Substitutions in a nanobody designed against a Leuconostoc thioredoxin-related protein

The target is a thioredoxin-related protein from Leuconostoc.

Target sequence: MEKVFYNSFNELKHKIKNGKYVLVFTADWCGDCKFIEPVLPEIENTFREYQFINIDTDKNMHIARSLNIFGIPSFVVYDSGKEIDRLVNKDRKTKNEIISFIDQAIER

Starting nanobody, numbered sequentially along the chain: QVQLQESGGGLVQPGGSLRLSCAASGTNFAESRMGWYRQAPGKERELVASIAPGDITNYAESVEGRFTISRDNVKNTLYLQMNSLKPEDTAMYYCRDKTDSSWGQGTQVTVSS

Here is the predicted structure of the unmutated complex.
């Protein structure tokens, strides 16, 4: 999963305007983010038609604020530039919760 | 090339049971997300049940407790056990590989007296 810096929210929007994406919001200080880090490759493989982008909230605060990301780790699902669904809160998340969320989101 | 072939449909009385099978080939079956969908005449196709790697399942509210999705990763076969069938379950049932977005041809289930 690639960690990326964007100069603006518009730059991110151009990146994701075509195709299928899952945005993953994390930070280096986040213990709950470290908790899911070992299982992120398995989650990506489960949804291999989607591209996962790791967005560091401290380095991309404008994006996090623009998307109302008020807790981490958080997940936002995009298809063709449109937000389909989100899992945004400060709670610790398990592999199965994240997989169930993404699977249900793409059915909408 | 993913290929999906459903079987096990038929005519059954209310309260009866059927087991649908879906033979899959050309896919990494054990690592794919799989699902059963149905479409009744005049209605939109709907998800009935899904199963993801690690046997993470999800069910439509209308079938929960009556239907069970399962799979055999050795035989590359997806199953739907349908119990306590109702006339409202009458539909064409489709197997889907959700990861590759591939569909089977469907098998008809008819629940009638």
């Amino acid at each position: 999963m690639e960690k990326v810096f964007y100069n603006s929210f518009n730059e991110l929007k151009h990146k994701i305007k075509n195709g299928k994406y899952v945005l993953v919001f994390t930070a280096d200080w986040c213990g709950d983010c470290k908790f899911i880090e070992p299982v992120l490759p398995e989650i990506e493989n489960t949804f291999r038609e989607y591209q996962f982008i790791n967005i560091d909230t401290d380095k991309n605060m404008h994006i996090a604020r623009s998307l109302n990301i008020f807790g981490i780790p958080s997940f936002v699902v995009y298809d063709s530039g449109k937000e389909i669904d989100r899992l945004v809160n400060k709670d610790r998340k398990t592999k199965n919760e994240i997989i169930s969320f993404i699977d249900q989101a793409i059915e909408r | 090339q993913v290929q999906l072939q459903e079987s096990g449909g038929g005519l059954v009385q209310p309260g009866g049971s059927l087991r649908l099978s879906c033979a899959a080939s050309g896919t990494n079956f054990a690592e794919s997300r799989m699902g059963w969908y149905r479409q009744a005449p005049g209605k939109e196709r709907e998800l009935v049940a899904s199963i993801a790697p690690g046997d993470i399942t999800n069910y439509a509210e209308s079938v929960e407790g009556r239907f069970t999705i399962s799979r055999d990763n050795v035989k590359n076969t997806l199953y739907l056990q349908m119990n306590s069938l109702k006339p409202e379950d009458t539909a064409m049932y489709y197997c889907r590989d959700k990861t590759d977005s591939s569909w089977g041809q469907g098998t008809q289930v008819t629940v009638s007296s």

All structures and changes in binding described here are computed predictions rather than measurements.

In the first trial, alanine 52 to leucine, in the binder's CDR2, is predicted to enhance affinity. Ala52 only grazes the target's Ile99, whereas Leu52 packs against both that residue and the target's Asp103. The larger nonpolar side chain probably fills space over this helical surface that a methyl group leaves empty. The variant becomes the incumbent, the best design so far.

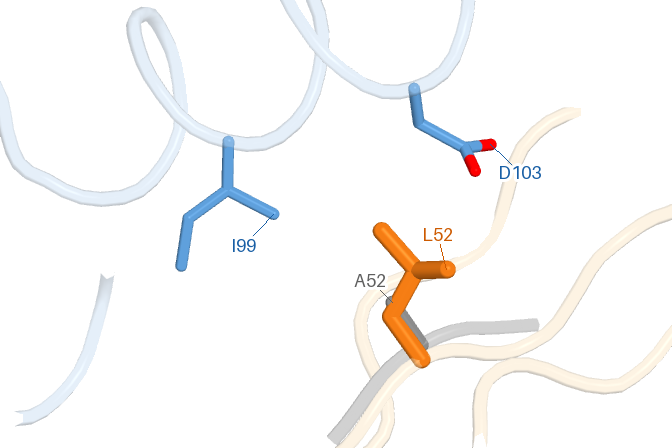
Alanine 52 to leucine beside target Ile99 and Asp103, with the old side chain gray, the new one orange and target residues blue. Only one of the repeated predictions is pictured each time, with dashes for its possible hydrogen bonds; the text counts only contacts that most of the models share.

The second trial combines serine 50 to leucine, leucine 52 to valine and asparagine 58 to glycine in CDR2 with arginine 96 to lysine in CDR3. This binder falls far below the incumbent in predicted binding and is discarded. It has no reliable pose, so its contacts are unknown. Shortening Leu52 and altering Arg96, which forms a salt bridge with the target's Glu107, are both plausible causes, but neither is isolated.

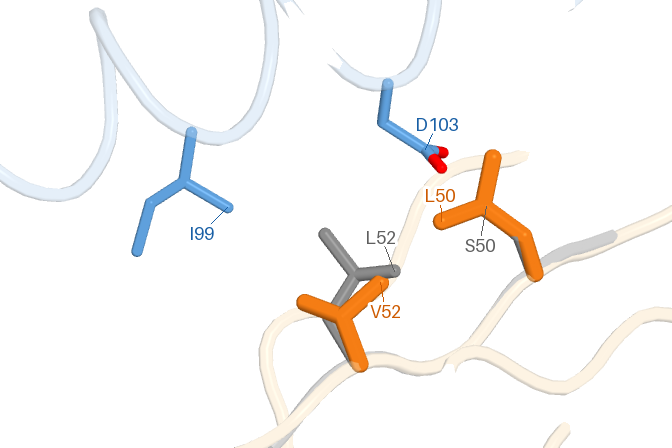
Leucine 52 to valine and serine 50 to leucine, overlaid on the earlier pose near target Ile99 and Asp103.

In the third trial, asparagine 28 to aspartate, in CDR1, is computed to be roughly neutral for binding. Either side chain only brushes the target's Arg48. A negative charge could attract that arginine, but apparently sits too far out to matter. Asn28 stays.

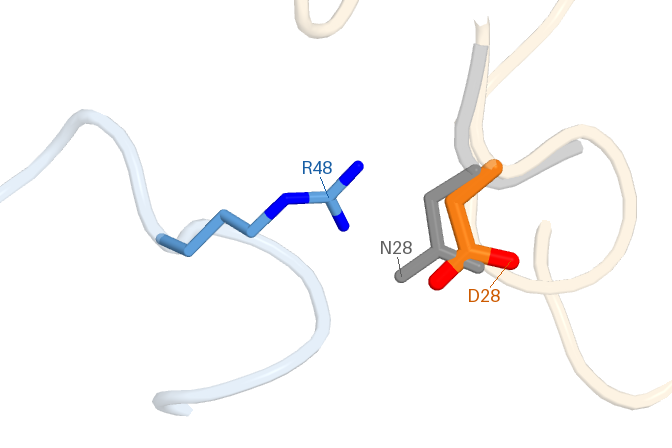
Asparagine 28 to aspartate near target Arg48.

With the fourth trial's glutamate 31 to arginine, asparagine 58 to phenylalanine, arginine 96 to asparagine and lysine 98 to glutamate, the binder is expected to bind far less tightly. No dependable complex emerges. In the incumbent, Glu31 hydrogen-bonds to the target's Asn45 and, through a backbone bond, Arg48. The binder's Arg96 pairs with the target's Glu107, and Lys98 with both Asp103 and Glu107. Removing one positive charge and reversing the other probably turns attraction to this acidic patch into repulsion. None of the substitutions is kept.

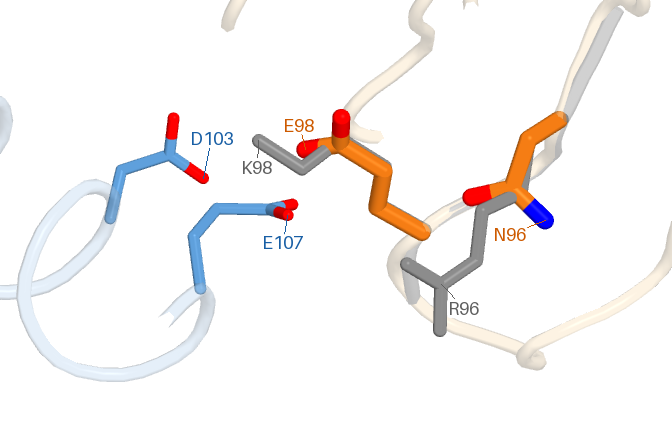
Lysine 98 to glutamate and arginine 96 to asparagine, overlaid on the earlier pose near target Asp103 and Glu107.

If the binder receives asparagine 28 to valine and arginine 96 to tyrosine, as in the fifth trial, it is predicted to bind less strongly. Neither new side chain keeps a steady hold on the target. Position 28 gives up only a marginal contact with the target's Arg48, while position 96 loses its salt bridge to the target's Glu107, which uncharged tyrosine cannot replace. The latter seems the likelier cause, and the incumbent stands.

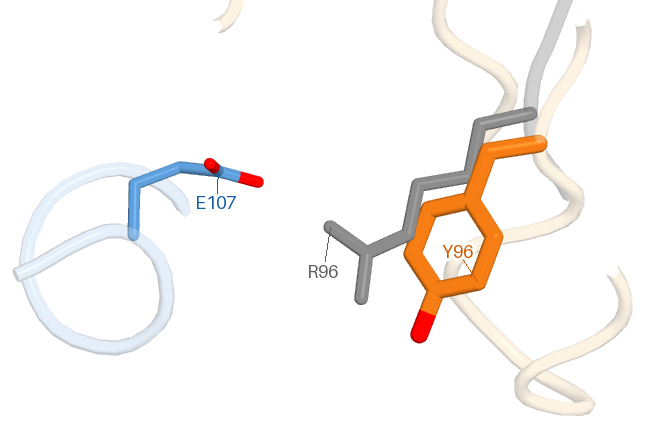
Arginine 96 to tyrosine near target Glu107.

For the sixth trial, asparagine 58 to arginine with threonine 99 to valine, the prediction is improved binding relative to the incumbent. Asn58 lies at the fringe of the target's Ser100, Asp103 and Gln104. The longer Arg58 packs against Asp103 and Gln104 and forms a salt bridge with Asp103. In CDR3, Val99 rests on the target's Arg48 as threonine did, while the binder's Lys98 loses its packing against the target's Glu107. The added charge pair is an attractive explanation, though the substitutions are not tested separately. Both are carried forward.

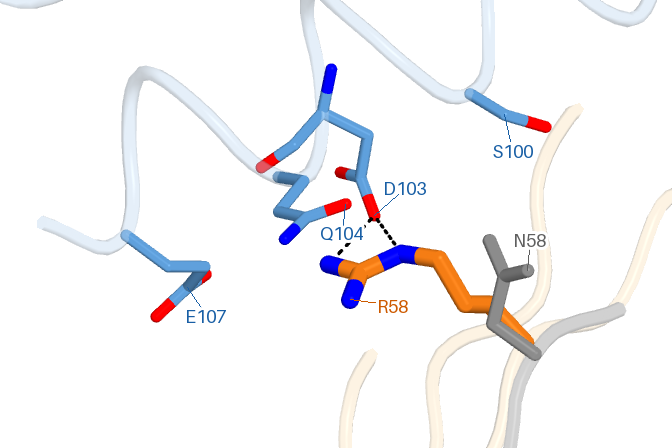
Asparagine 58 to arginine among target Ser100, Asp103, Gln104 and Glu107.

In the seventh trial, serine 32 to asparagine, aspartate 55 to glycine, isoleucine 56 to glycine and serine 101 to aspartate together appear to enhance modelled affinity. In CDR1, Asn32 hydrogen-bonds to the target's Arg48, which Ser32 only skims in the incumbent. Gly56 gives up the isoleucine's packing on the target's Ile99, and the binder's Leu52 gains packing there. The binder's Arg58 stops packing against the target's Asp103 but keeps the salt bridge. Positions 55 and 101 make no lasting contact before or after. The hydrogen bond or a more pliable CDR2 may be responsible, and all four substitutions enter the incumbent.

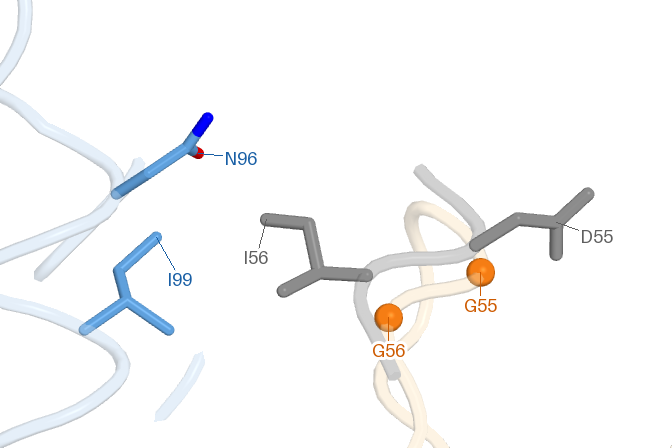
Isoleucine 56 to glycine and aspartate 55 to glycine near target Asn96 and Ile99.

The eighth trial's binder, carrying asparagine 28 to valine and arginine 33 to asparagine, greatly underperforms the incumbent in predicted binding. It cannot be placed on the target with confidence and is dropped. Asn28 is peripheral, but Arg33 in CDR1 is central: it hydrogen-bonds to the backbone of the target's Thr46, packs on Thr46 and Phe47, and forms salt bridges with Glu49 and Asp103. A short, neutral asparagine is unlikely to link the target's loop and helix in this way.

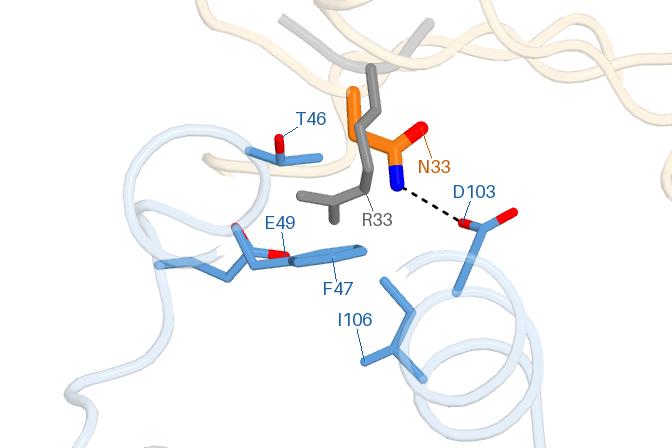
Arginine 33 to asparagine among target Thr46, Phe47, Glu49, Asp103 and Ile106.

In the ninth trial, serine 50 to asparagine with leucine 52 to glutamine is a predicted loss for binding. Asn50 hydrogen-bonds to the target's Asp103, which Ser50 scarcely reaches in the incumbent, but the binder's Arg33 loses its salt bridge to that same aspartate. Gln52 still packs on the target's Ile99, now bringing a polar amide to a nonpolar partner. Either the exchange of a charge pair for a neutral bond or the poorer hydrophobic match could be costly. Ser50 and Leu52 remain.

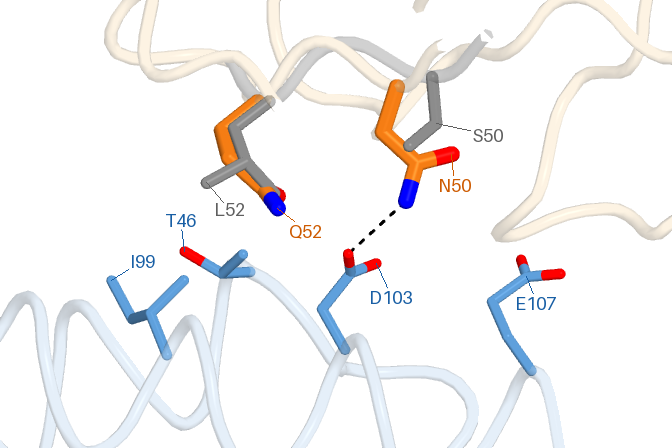
Leucine 52 to glutamine and serine 50 to asparagine near target Thr46, Ile99, Asp103 and Glu107.

With asparagine 32 to aspartate and valine 99 to threonine, the tenth trial's binder is expected to bind about as tightly as the incumbent. Asp32 turns the hydrogen bond with the target's Arg48 into a salt bridge, and Thr99 packs on that arginine as valine does. Meanwhile the binder's Arg96 loses its salt bridge with the target's Glu107, so gain and loss may cancel. The pair is not adopted.

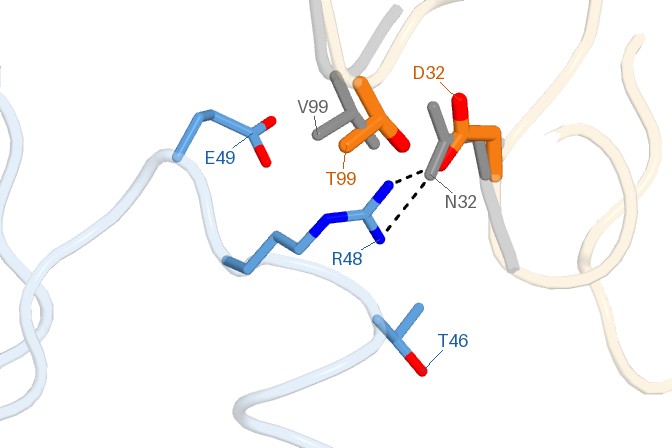
Valine 99 to threonine and asparagine 32 to aspartate near target Thr46, Arg48 and Glu49.

If asparagine 28 to aspartate is applied to the present incumbent, as in the eleventh trial, the binder is predicted to bind about as strongly. Contact with the target's Arg48 is again glancing for both residues, consistent with a position at the rim of the interface. Asn28 is retained.

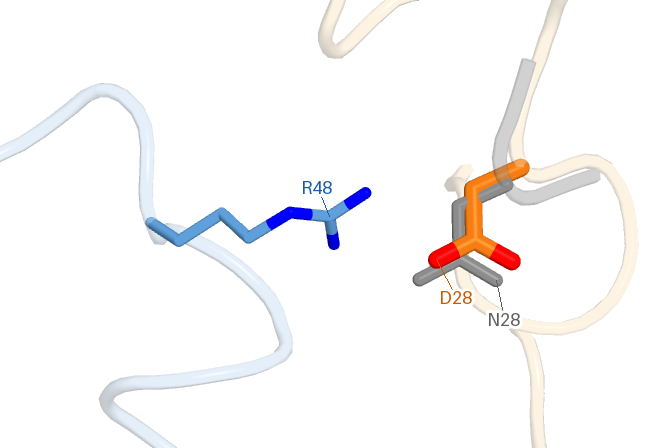
Asparagine 28 to aspartate beside target Arg48.

For the twelfth trial, arginine 33 to methionine with lysine 98 to asparagine, the prediction is greatly weakened binding, with no trustworthy pose. Methionine keeps much of arginine's length but has no charge to offer the target's Glu49 and Asp103. Asparagine likewise cannot reproduce the salt bridges from Lys98 to the target's Asp103 and Glu107. The result suggests that this acidic surface needs positive partners, and the incumbent is unchanged.

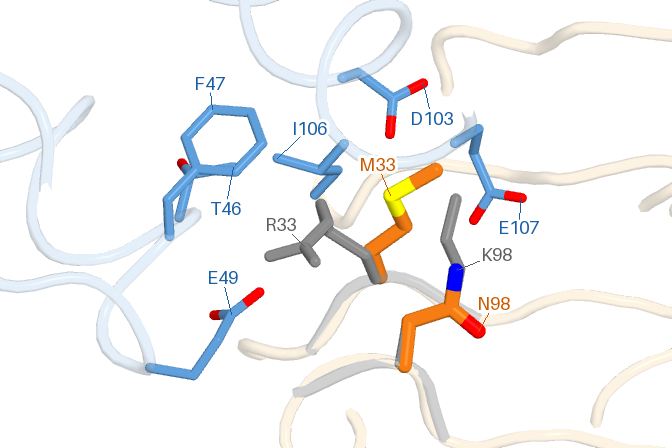
Arginine 33 to methionine and lysine 98 to asparagine, overlaid on the earlier pose near target Thr46, Phe47, Glu49, Asp103, Ile106 and Glu107.

In the thirteenth trial, asparagine 28 to glutamine, arginine 33 to valine, proline 53 to aspartate and arginine 58 to proline are predicted to diminish affinity sharply. The complex is too uncertain to show new contacts. The binder loses both arginines that pair with the target's Asp103, and gains a negative charge where Pro53 lightly meets the target's Thr46. Charge mismatch is a likely cause, although moving a proline within CDR2 could also distort the loop. The variant is set aside.

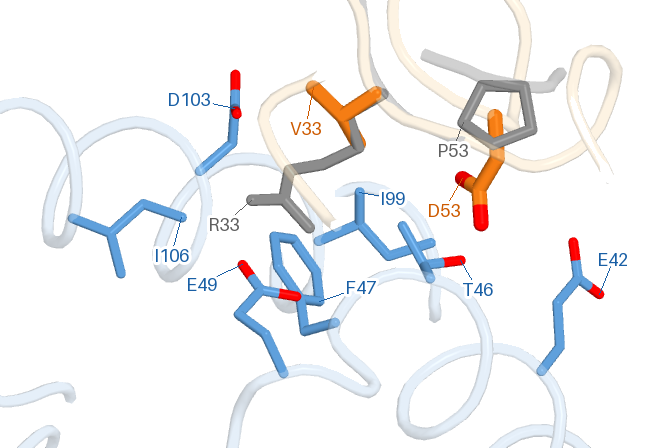
Arginine 33 to valine and proline 53 to aspartate, overlaid on the earlier pose near target Glu42, Thr46, Phe47, Glu49, Ile99, Asp103 and Ile106.

The fourteenth trial's binder, carrying asparagine 32 to lysine, underperforms the incumbent in predicted binding. The hydrogen bond to the target's Arg48 disappears, and Lys32 finds no stable partner. The binder's Val99 also stops packing on that arginine, and a new salt bridge to it from the binder's Glu31 apparently fails to compensate. Positive charge, useful opposite the acidic patch, is probably repelled here. Asn32 stays.

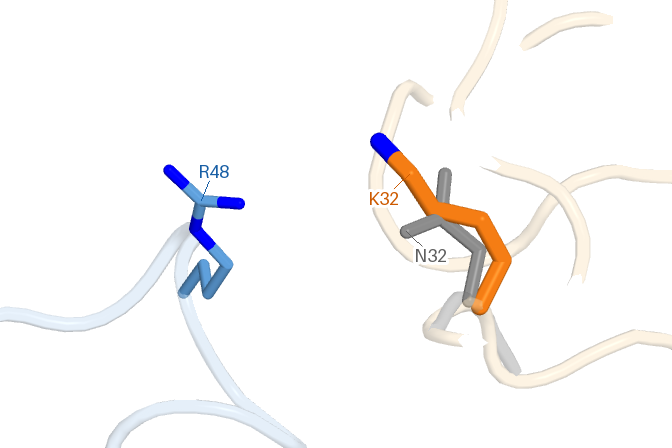
Asparagine 32 to lysine near target Arg48.

In the fifteenth trial, proline 53 to valine with valine 99 to isoleucine is a large predicted loss for binding. Val53 loses the proline's faint contact with the target's Thr46, and Ile99 of the binder still packs on the target's Arg48. These small differences do not explain so large a drop. Proline may help shape CDR2, or isoleucine may be too bulky. Neither substitution is kept.

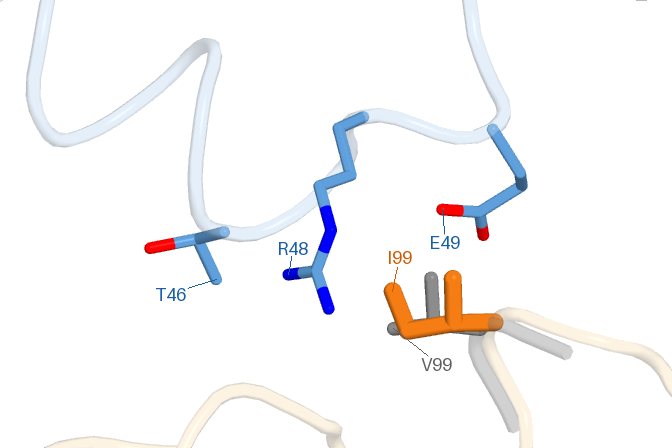
Valine 99 to isoleucine near target Thr46, Arg48 and Glu49.

With leucine 52 to isoleucine, the sixteenth trial's binder is expected to bind less tightly. Both isomers pack on the target's Ile99, so the contacts alone do not account for the difference. Isoleucine branches closer to the backbone and may fit less comfortably, which suggests that shape matters here as well as hydrophobicity. Leu52 is retained.

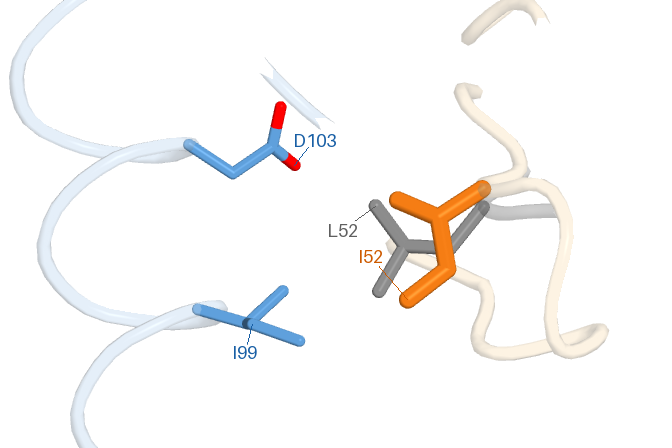
Leucine 52 to isoleucine near target Ile99 and Asp103.

The best design overall comes from the seventh trial and differs from the start at Asn32, Leu52, Gly55, Gly56, Arg58, Val99 and Asp101. It is predicted to bind far better than the starting nanobody, with moderate confidence in the modelled interface.

Final sequence: QVQLQESGGGLVQPGGSLRLSCAASGTNFAENRMGWYRQAPGKERELVASILPGGGTRYAESVEGRFTISRDNVKNTLYLQMNSLKPEDTAMYYCRDKVDDSWGQGTQVTVSS

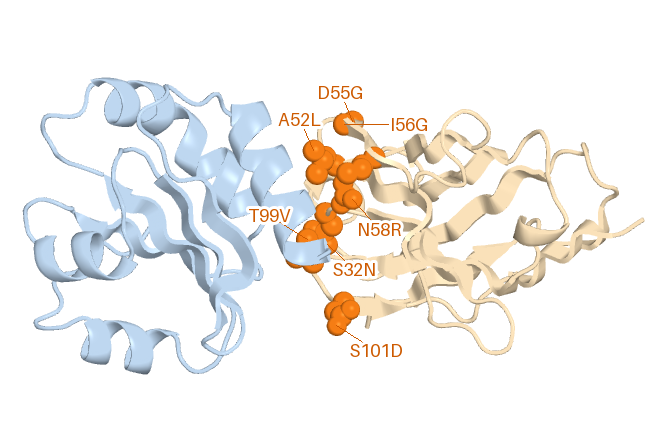
The final complex, with the target pale blue, the binder pale orange and side chains that differ from the start as orange spheres.

Above all, the predictions favor long, positively charged side chains opposite the target's Glu49, Asp103 and Glu107, supplied by the binder's Arg33, Arg58, Arg96 and Lys98. The framework supports them at the target's Glu107, with a hydrogen bond from Tyr37 and packing from Leu47. Around the target's Asn45 and Arg48, the favored binder residues are polar or acidic, namely Glu31 and either asparagine or aspartate at 32, with a compact valine or threonine at 99 for packing. Against the target's Ile99, leucine at binder position 52 does better than alanine or isoleucine. The predictions disfavor lysine at 32 and every combination tried that replaces Arg33, Arg96, Lys98 or Pro53, although none of those four is tested alone.